# Minibinder design against a NifU N-terminal domain protein

The target, a NIF system FeS cluster assembly NifU N-terminal domain-containing protein from Pseudomonadota: MYRRTVLEHSRHPRNFRRLDAPDRIAEGFNPLCGDKITVYLDLGEKSIQAITFEGTGCAISLASASMMMEAIQGRPLSEAGEMAQRAQDMFQNNAESAAQIDIEELQALGGVRAYPSRIKCATLAWKTLQAALNDATGAAQVSTE

The starting design, an 87-residue minibinder: RDGLLEFLDELEELFREAKDRARENGDSEEVVEAYQQYVEGVEAIKSDDEFRELFFEVLEEYAGDPNFFRIIADDIDLLLVLAVGDQ

Folding the sequences together gives this model.
Amino acid sequence: MYRRTVLEHSRHPRNFRRLDAPDRIAEGFNPLCGDKITVYLDLGEKSIQAITFEGTGCAISLASASMMMEAIQGRPLSEAGEMAQRAQDMFQNNAESAAQIDIEELQALGGVRAYPSRIKCATLAWKTLQAALNDATGAAQVSTE
Amino acid sequence: RDGLLEFLDELEELFREAKDRARENGDSEEVVEAYQQYVEGVEAIKSDDEFRELFFEVLEEYAGDPNFFRIIADDIDLLLVLAVGDQ
């Protein structure tokens, strides 16, 4: 079912903009294909008040990042961290991990498991989010290598 | 619309030729495999009515865009991933 929805995410990504003075910022880079994204977070007391991103990348990485925006906006911080780990596990591992993620349209990208170089396209945004959540300094950098 | 399959045939041949040229030039296996994935993506589009419809919408929307070929190549990669995920 999710073919059209995923394409629309890649063409018209959600929350595709910079934030002024974000509480957290992280930059992710996939050196294999040159994808680069920046994730911006504004934090509330225990939640993600706003999440946005900018970057350049292939359709797979943009679709994954766009779906991340919808999934993470407004979530508690602990939940966002767990979701980031589950998304990465789903792309890298077997169907058991896929069954544990709540985002059905993200599961449509599960075909990347057949193409190891594309797995990194799908995971980049989620690794970048995880870096932003984990770095108390408010500036982090991560690579899929 | 009637020319879509002809365009897909031409695109597939283009990617096969690029793959062969990359191999002849001694390009890395990553480059050769990238062209092969584009070939597989075109084949997936040709074999599925919904993928053909979705791909045609991209062709119509981005006709004349200076980044047209990069846009359709990216779209082909995404459609291939979706096709494999359905199986």

The site has a nonpolar centre formed by target Val6, Leu7, Ala59, Ile60, Leu109 and Val112, bordered by Arg3, Arg4 and Arg11 on one side and Tyr115 and Arg118 on the other. Binder helix 4 lays Leu78, Val81 and Leu82 across this centre, helix 3 meets target Arg3 and Arg4, and helix 2 reaches target Tyr115 and Arg118.

All structures here are computer models, and every binding effect is predicted by evaluating them, not measured. Each round edits the binder and compares it with the incumbent, the best design so far.

Round 1. Tyr62Ile, Asp74Lys and Leu78Phe rank far worse than the start. No reliable pose emerges. Leu78 normally fits among target Val6, Leu7, Ala59 and Ile60, where a rigid ring may be too bulky. Lysine, replacing the aspartate beside target Cys58, also brings positive charge to an arginine-rich site, while Tyr62 had only grazed target Arg11.

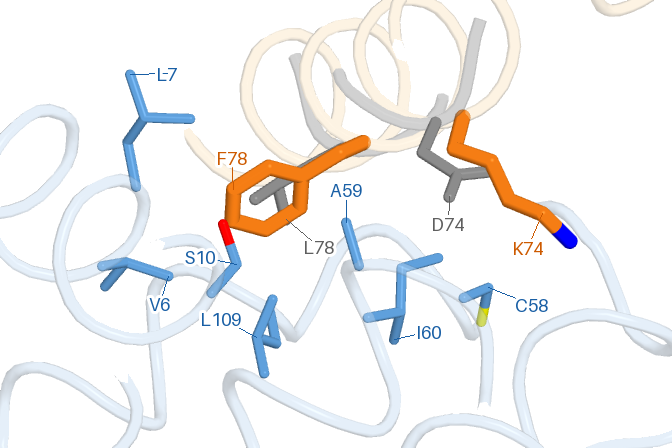
Leu78Phe and Asp74Lys near target Leu7, Cys58 and Ile60, with old side chains gray, new ones orange and target residues blue. These views use one predicted model apiece and draw its polar contacts as dashes; the text follows the consensus of the predictions, so the two can differ.

Round 2. Glu40Asp, Leu79Asp and Leu82Ala are predicted to impair binding severely. The complex cannot be modelled with confidence. The edits shorten the hydrogen-bond partner of target Tyr115, put charge where leucine met target Leu7, and shrink the side chain covering target Arg3, Val6 and Ala108. Any of these could contribute.

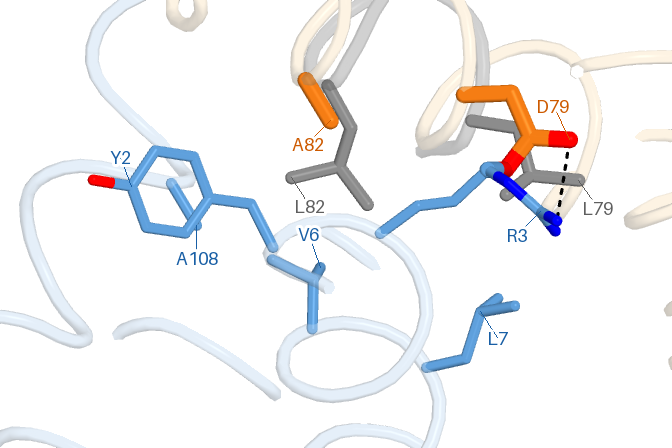
Leu82Ala and Leu79Asp beside target Arg3, Val6, Leu7 and Ala108.

Round 3. Glu61Ser, Leu82Gln and Val84Ile make a poorer predicted binder. Gln82 keeps leucine's neighbours and hydrogen-bonds to the backbone of target Arg3, but a polar amide may be costly against target Val6. Ile84 retains target Gly111 and loses Tyr115, and Ser61 gives up a faint contact with target His12.

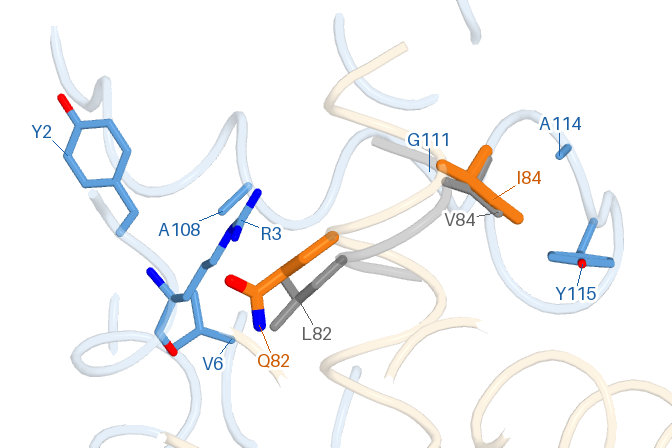
Leu82Gln and Val84Ile with target Arg3, Val6, Gly111 and Tyr115.

Round 4. Leu82Ile with Asp86Glu ranks better and becomes the incumbent. Ile82 rests on target Val6 alone, and Glu86 preserves the salt bridge to target Arg3. The contacts do not explain the gain, though glutamate's longer reach and greater helix preference may help.

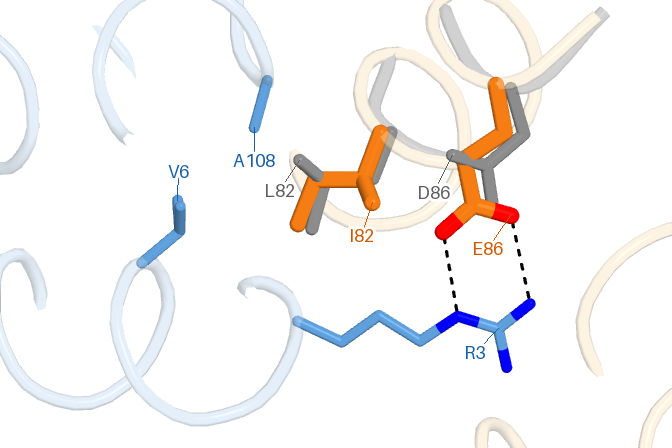
Leu82Ile and Asp86Glu facing target Arg3, Val6 and Ala108.

Round 5. For Tyr62Trp and Glu86Leu, the predicted effect is negative. Leu86 lies against target Arg3 and Ala108 but cannot form the salt bridge, and Trp62 finds no lasting partner. Nonpolar contact seems a poor substitute for pairing with this arginine.

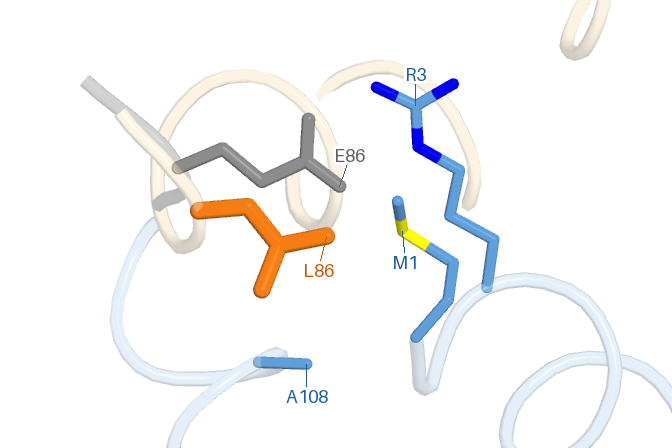
Glu86Leu near target Met1, Arg3 and Ala108.

Round 6. Val58Tyr and Leu78Trp rank much worse. The binder has no dependable placement. Tryptophan probably overfills the space between target Leu7 and Ile60, although tyrosine also adds bulk where Val58 just brushed target Arg11.

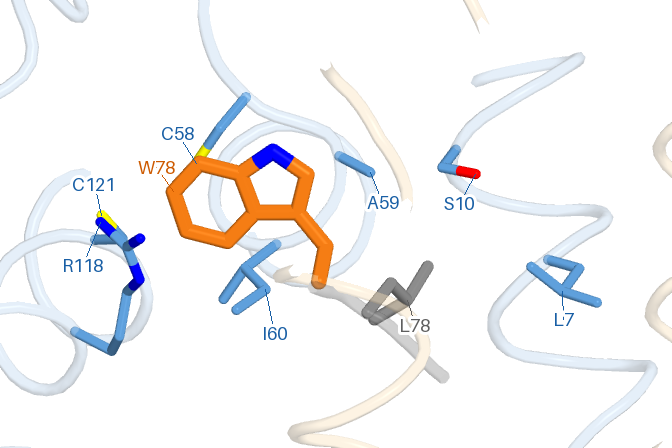
Leu78Trp among target Leu7, Ser10, Ala59 and Ile60.

Round 7. Leu78Trp with Leu80Pro gives a far poorer predicted binder. Again the pose is uncertain. Besides the large ring at 78, proline replaces the leucine touching target Tyr115 and removes a backbone hydrogen-bond donor, which may distort helix 4.

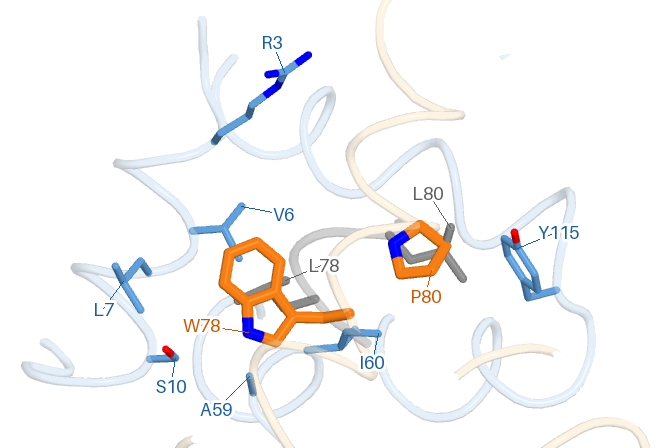
Leu78Trp and Leu80Pro with target Val6, Leu7, Ile60 and Tyr115.

Round 8. Asp74Leu and Ile82Gln have a strongly negative predicted effect. Leu74 still touches target Cys58, and Gln82 meets target Arg3 as well as Val6, while binder Val81 loses target Leu109. These small shifts hardly explain so large a drop, but both designs with Gln82 rank worse, hinting that the position prefers a nonpolar residue.

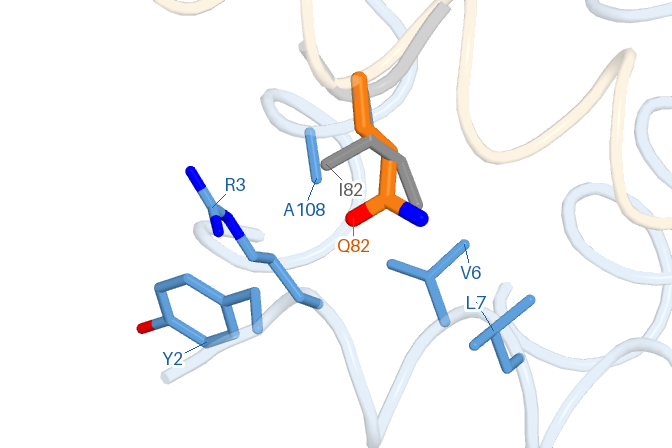
Ile82Gln beside target Arg3, Val6 and Leu7.

Round 9. Gln37Phe and Glu40Ala are predicted to impair binding. Phe37 keeps glutamine's contact with target Tyr115 and also lies against Arg118, but Ala40 loses the hydrogen bond to that tyrosine. This edge of the site appears to reward polar partners.

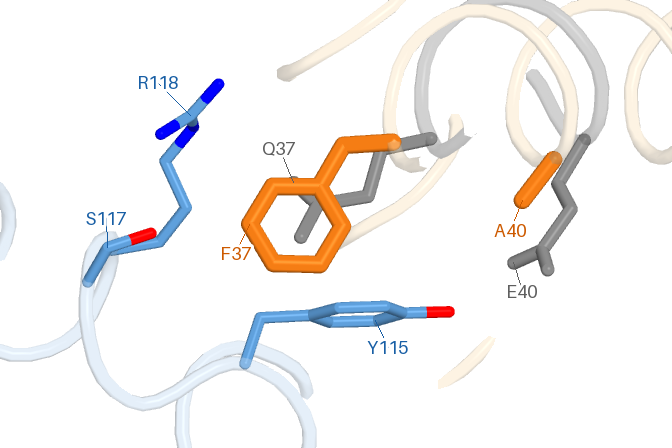
Gln37Phe and Glu40Ala near target Tyr115, Ser117 and Arg118.

Round 10. With Asp75Asn and Val81Lys, the design ranks far worse. No convincing complex forms. Val81 nestles among target Ile60, Leu109, Gly111 and Val112, where burying a long, charged lysine should be costly. Asp75, only skimming target Leu7 in the incumbent, loses its charge as well.

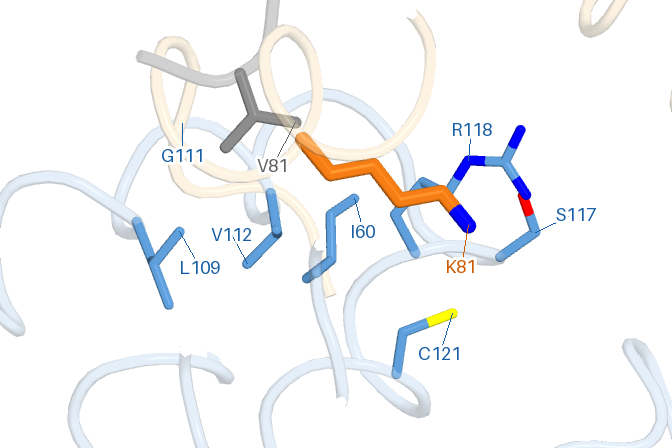
Val81Lys, with the variant overlaid on the earlier design's pose, among target Ile60, Leu109, Gly111 and Val112.

Round 11. Leu78Met and Ile82Pro are predicted to impair binding greatly. The model settles on no trustworthy pose. Proline at the contact with target Val6 probably disrupts helix 4, so this says little about whether flexible methionine could fill leucine's place.

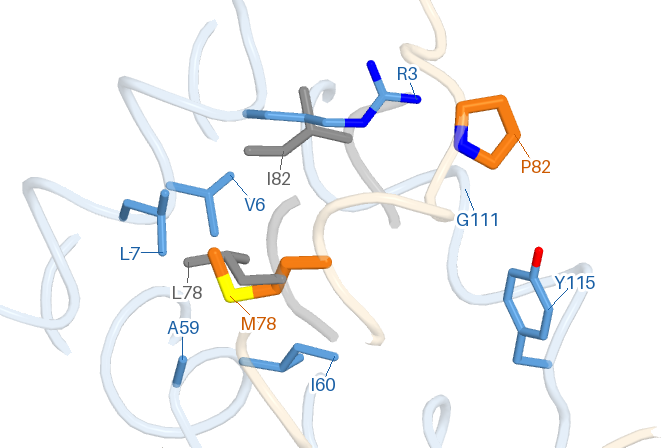
Leu78Met and Ile82Pro near target Val6, Leu7, Ala59 and Ile60.

Round 12. Phe51Ala and Glu86Asp rank worse. Both positions let go of target Arg3: alanine lacks the ring that lay against it, and Asp86 touches target Met1 instead. Aspartate did form this salt bridge in the starting design, so its shorter length is unlikely to be the whole explanation.

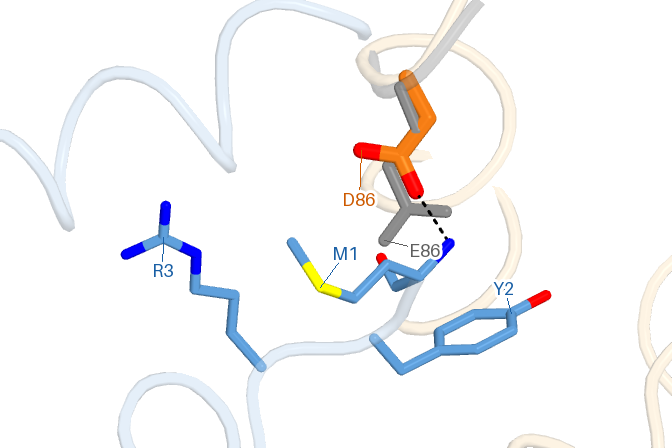
Glu86Asp beside target Met1, Tyr2 and Arg3.

Round 13. Leu54Ala with Leu78Ile is a poorer predicted binder. Ala54 keeps a backbone hydrogen bond to target Arg11 but loses Arg4 and Leu7. Ile78 holds target Ala59 and Ile60 while trading Val6 and Leu7 for Leu109. Binder Ile82 picks up target Leu7, apparently too little to compensate.

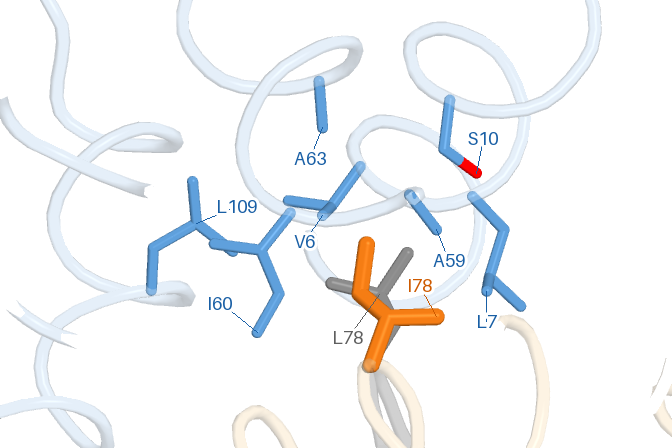
Leu78Ile among target Val6, Leu7, Ala59, Ile60 and Leu109.

Round 14. Glu6Arg and Val84Ala leave the ranking essentially unchanged, and the incumbent stays. Binder position 6 has no steady contact in either form. Ala84 keeps target Gly111 and loses Tyr115, suggesting that the latter contact is dispensable.

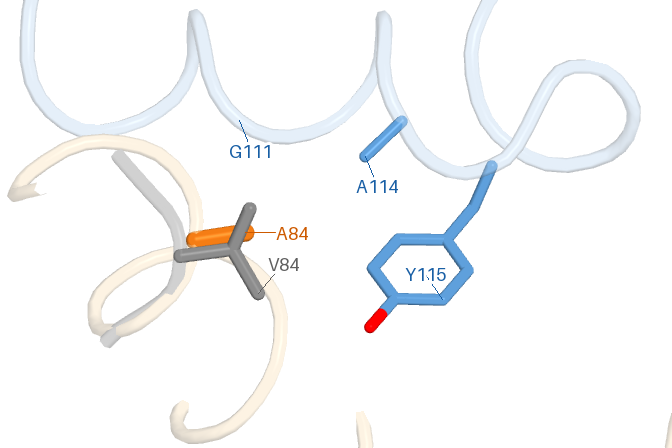
Val84Ala near target Gly111, Ala114 and Tyr115.

Round 15. Tyr62Glu and Asp77Thr are predicted to improve binding, and both are carried forward. Where tyrosine only grazed target Arg11, Glu62 forms a salt bridge. Binder Glu61 now pairs with that arginine too, and Val58 settles against it and target Leu7, which binder Leu79 releases. Thr77 exchanges a salt bridge to target Arg118 for simple packing. The acidic cluster plausibly drives the gain, though neither edit is tested alone.

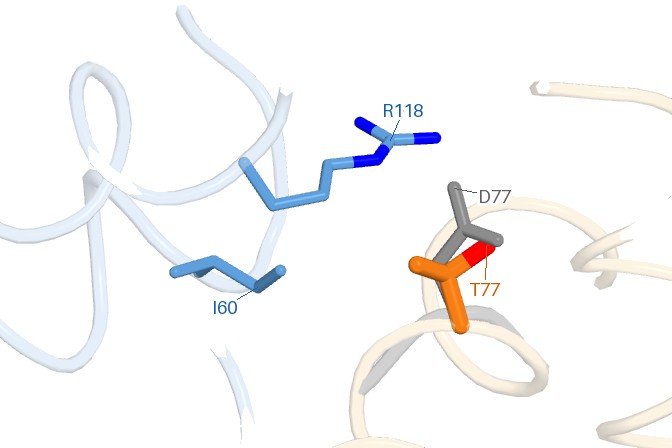
Asp77Thr beside target Ile60 and Arg118.

Round 16. The predicted effect of Leu4Thr, Glu30His and Gly85Ala is positive, giving a new incumbent. His30 turns a marginal contact with target Leu32 into packing and a hydrogen bond to its backbone. Glycine scarcely reached target Gly111, whereas Ala85 sets a methyl group against Ala108 and Gly110 and may steady helix 4. Position 4 remains without a stable target contact.

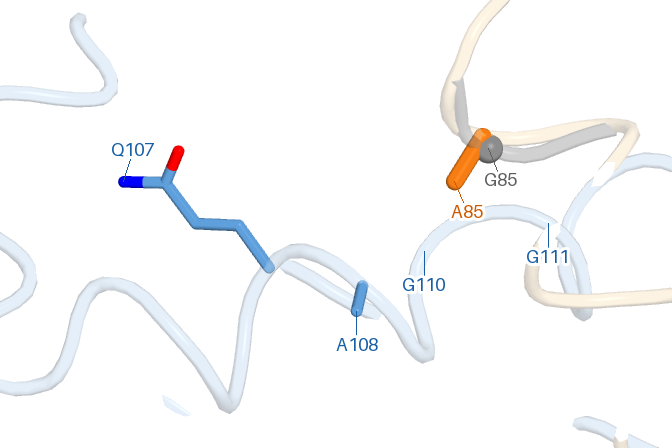
Gly85Ala against target Gln107, Ala108, Gly110 and Gly111.

Round 17. Ala34Thr and Thr77Gln rank about level with the incumbent and are not kept. Both new side chains hydrogen-bond to target Arg118. Gln77 also reaches target Ile60, but binder Val81 loses it. The added bonds may merely repay the cost of shedding water.

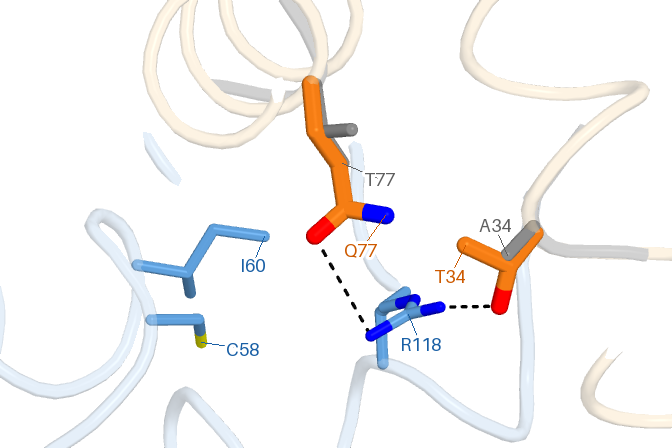
Thr77Gln and Ala34Thr near target Cys58, Ile60 and Arg118.

Round 18. Gln37Glu, Glu50Asp and Thr77Gln have a neutral predicted effect, so the incumbent stands. Glu37 swaps hydrogen bonds to target Ser117 and Arg118 for a salt bridge to the latter. Asp50 keeps its salt bridge to target Arg3 but no longer lies along it, and Gln77 touches target Arg118 as threonine did. These look like even trades.

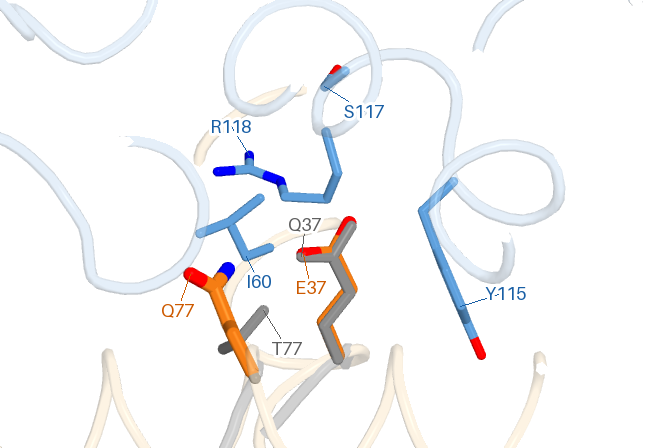
Gln37Glu and Thr77Gln with target Tyr115, Ser117 and Arg118.

The best design comes from round 16 and carries Leu4Thr, Glu30His, Tyr62Glu, Asp77Thr, Leu82Ile, Gly85Ala and Asp86Glu. It ranks far better than the start, with a confidently modelled interface.

Its sequence: RDGTLEFLDELEELFREAKDRARENGDSEHVVEAYQQYVEGVEAIKSDDEFRELFFEVLEEEAGDPNFFRIIADDITLLLVIAVAEQ

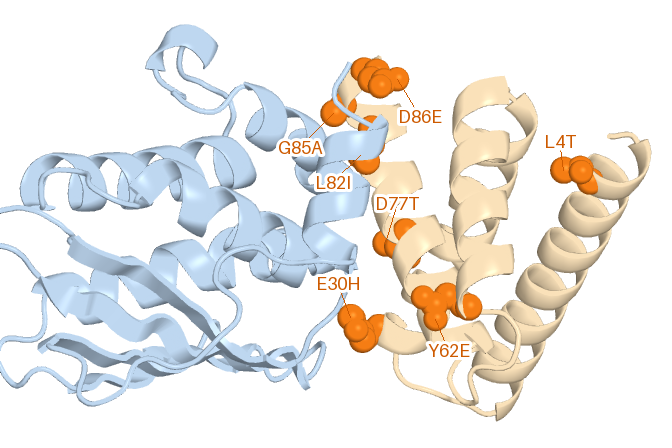
The final complex, with the target pale blue, the binder pale orange and side chains that differ from the start as orange spheres.

For this target, the predictions favor an unbroken helix 4 with moderately sized aliphatic side chains: Leu78 between target Val6, Leu7, Ala59 and Ile60, Val81 against target Ile60 and Val112, Ile82 on target Val6, and a small Ala85 by target Gly110. Binder Leu54 and Phe51 extend this packing to target Leu7 and Arg3.

Around that centre they favor acids, with binder Glu50 and Glu86 at target Arg3, Glu57 at Arg4, and Glu61, Glu62 and Asp75 at Arg11. Polar binder residues at 37 and 40 suit target Tyr115 and Arg118, though extra bonds to Arg118 bring no predicted gain, and binder His30 adds a contact with target Leu32. Because edits always come in groups, individual preferences remain inferences, but the predictions argue against aromatic rings at 78, lysine at 81, glutamine at 82, proline within helix 4 and stripping target Arg3 of its partners.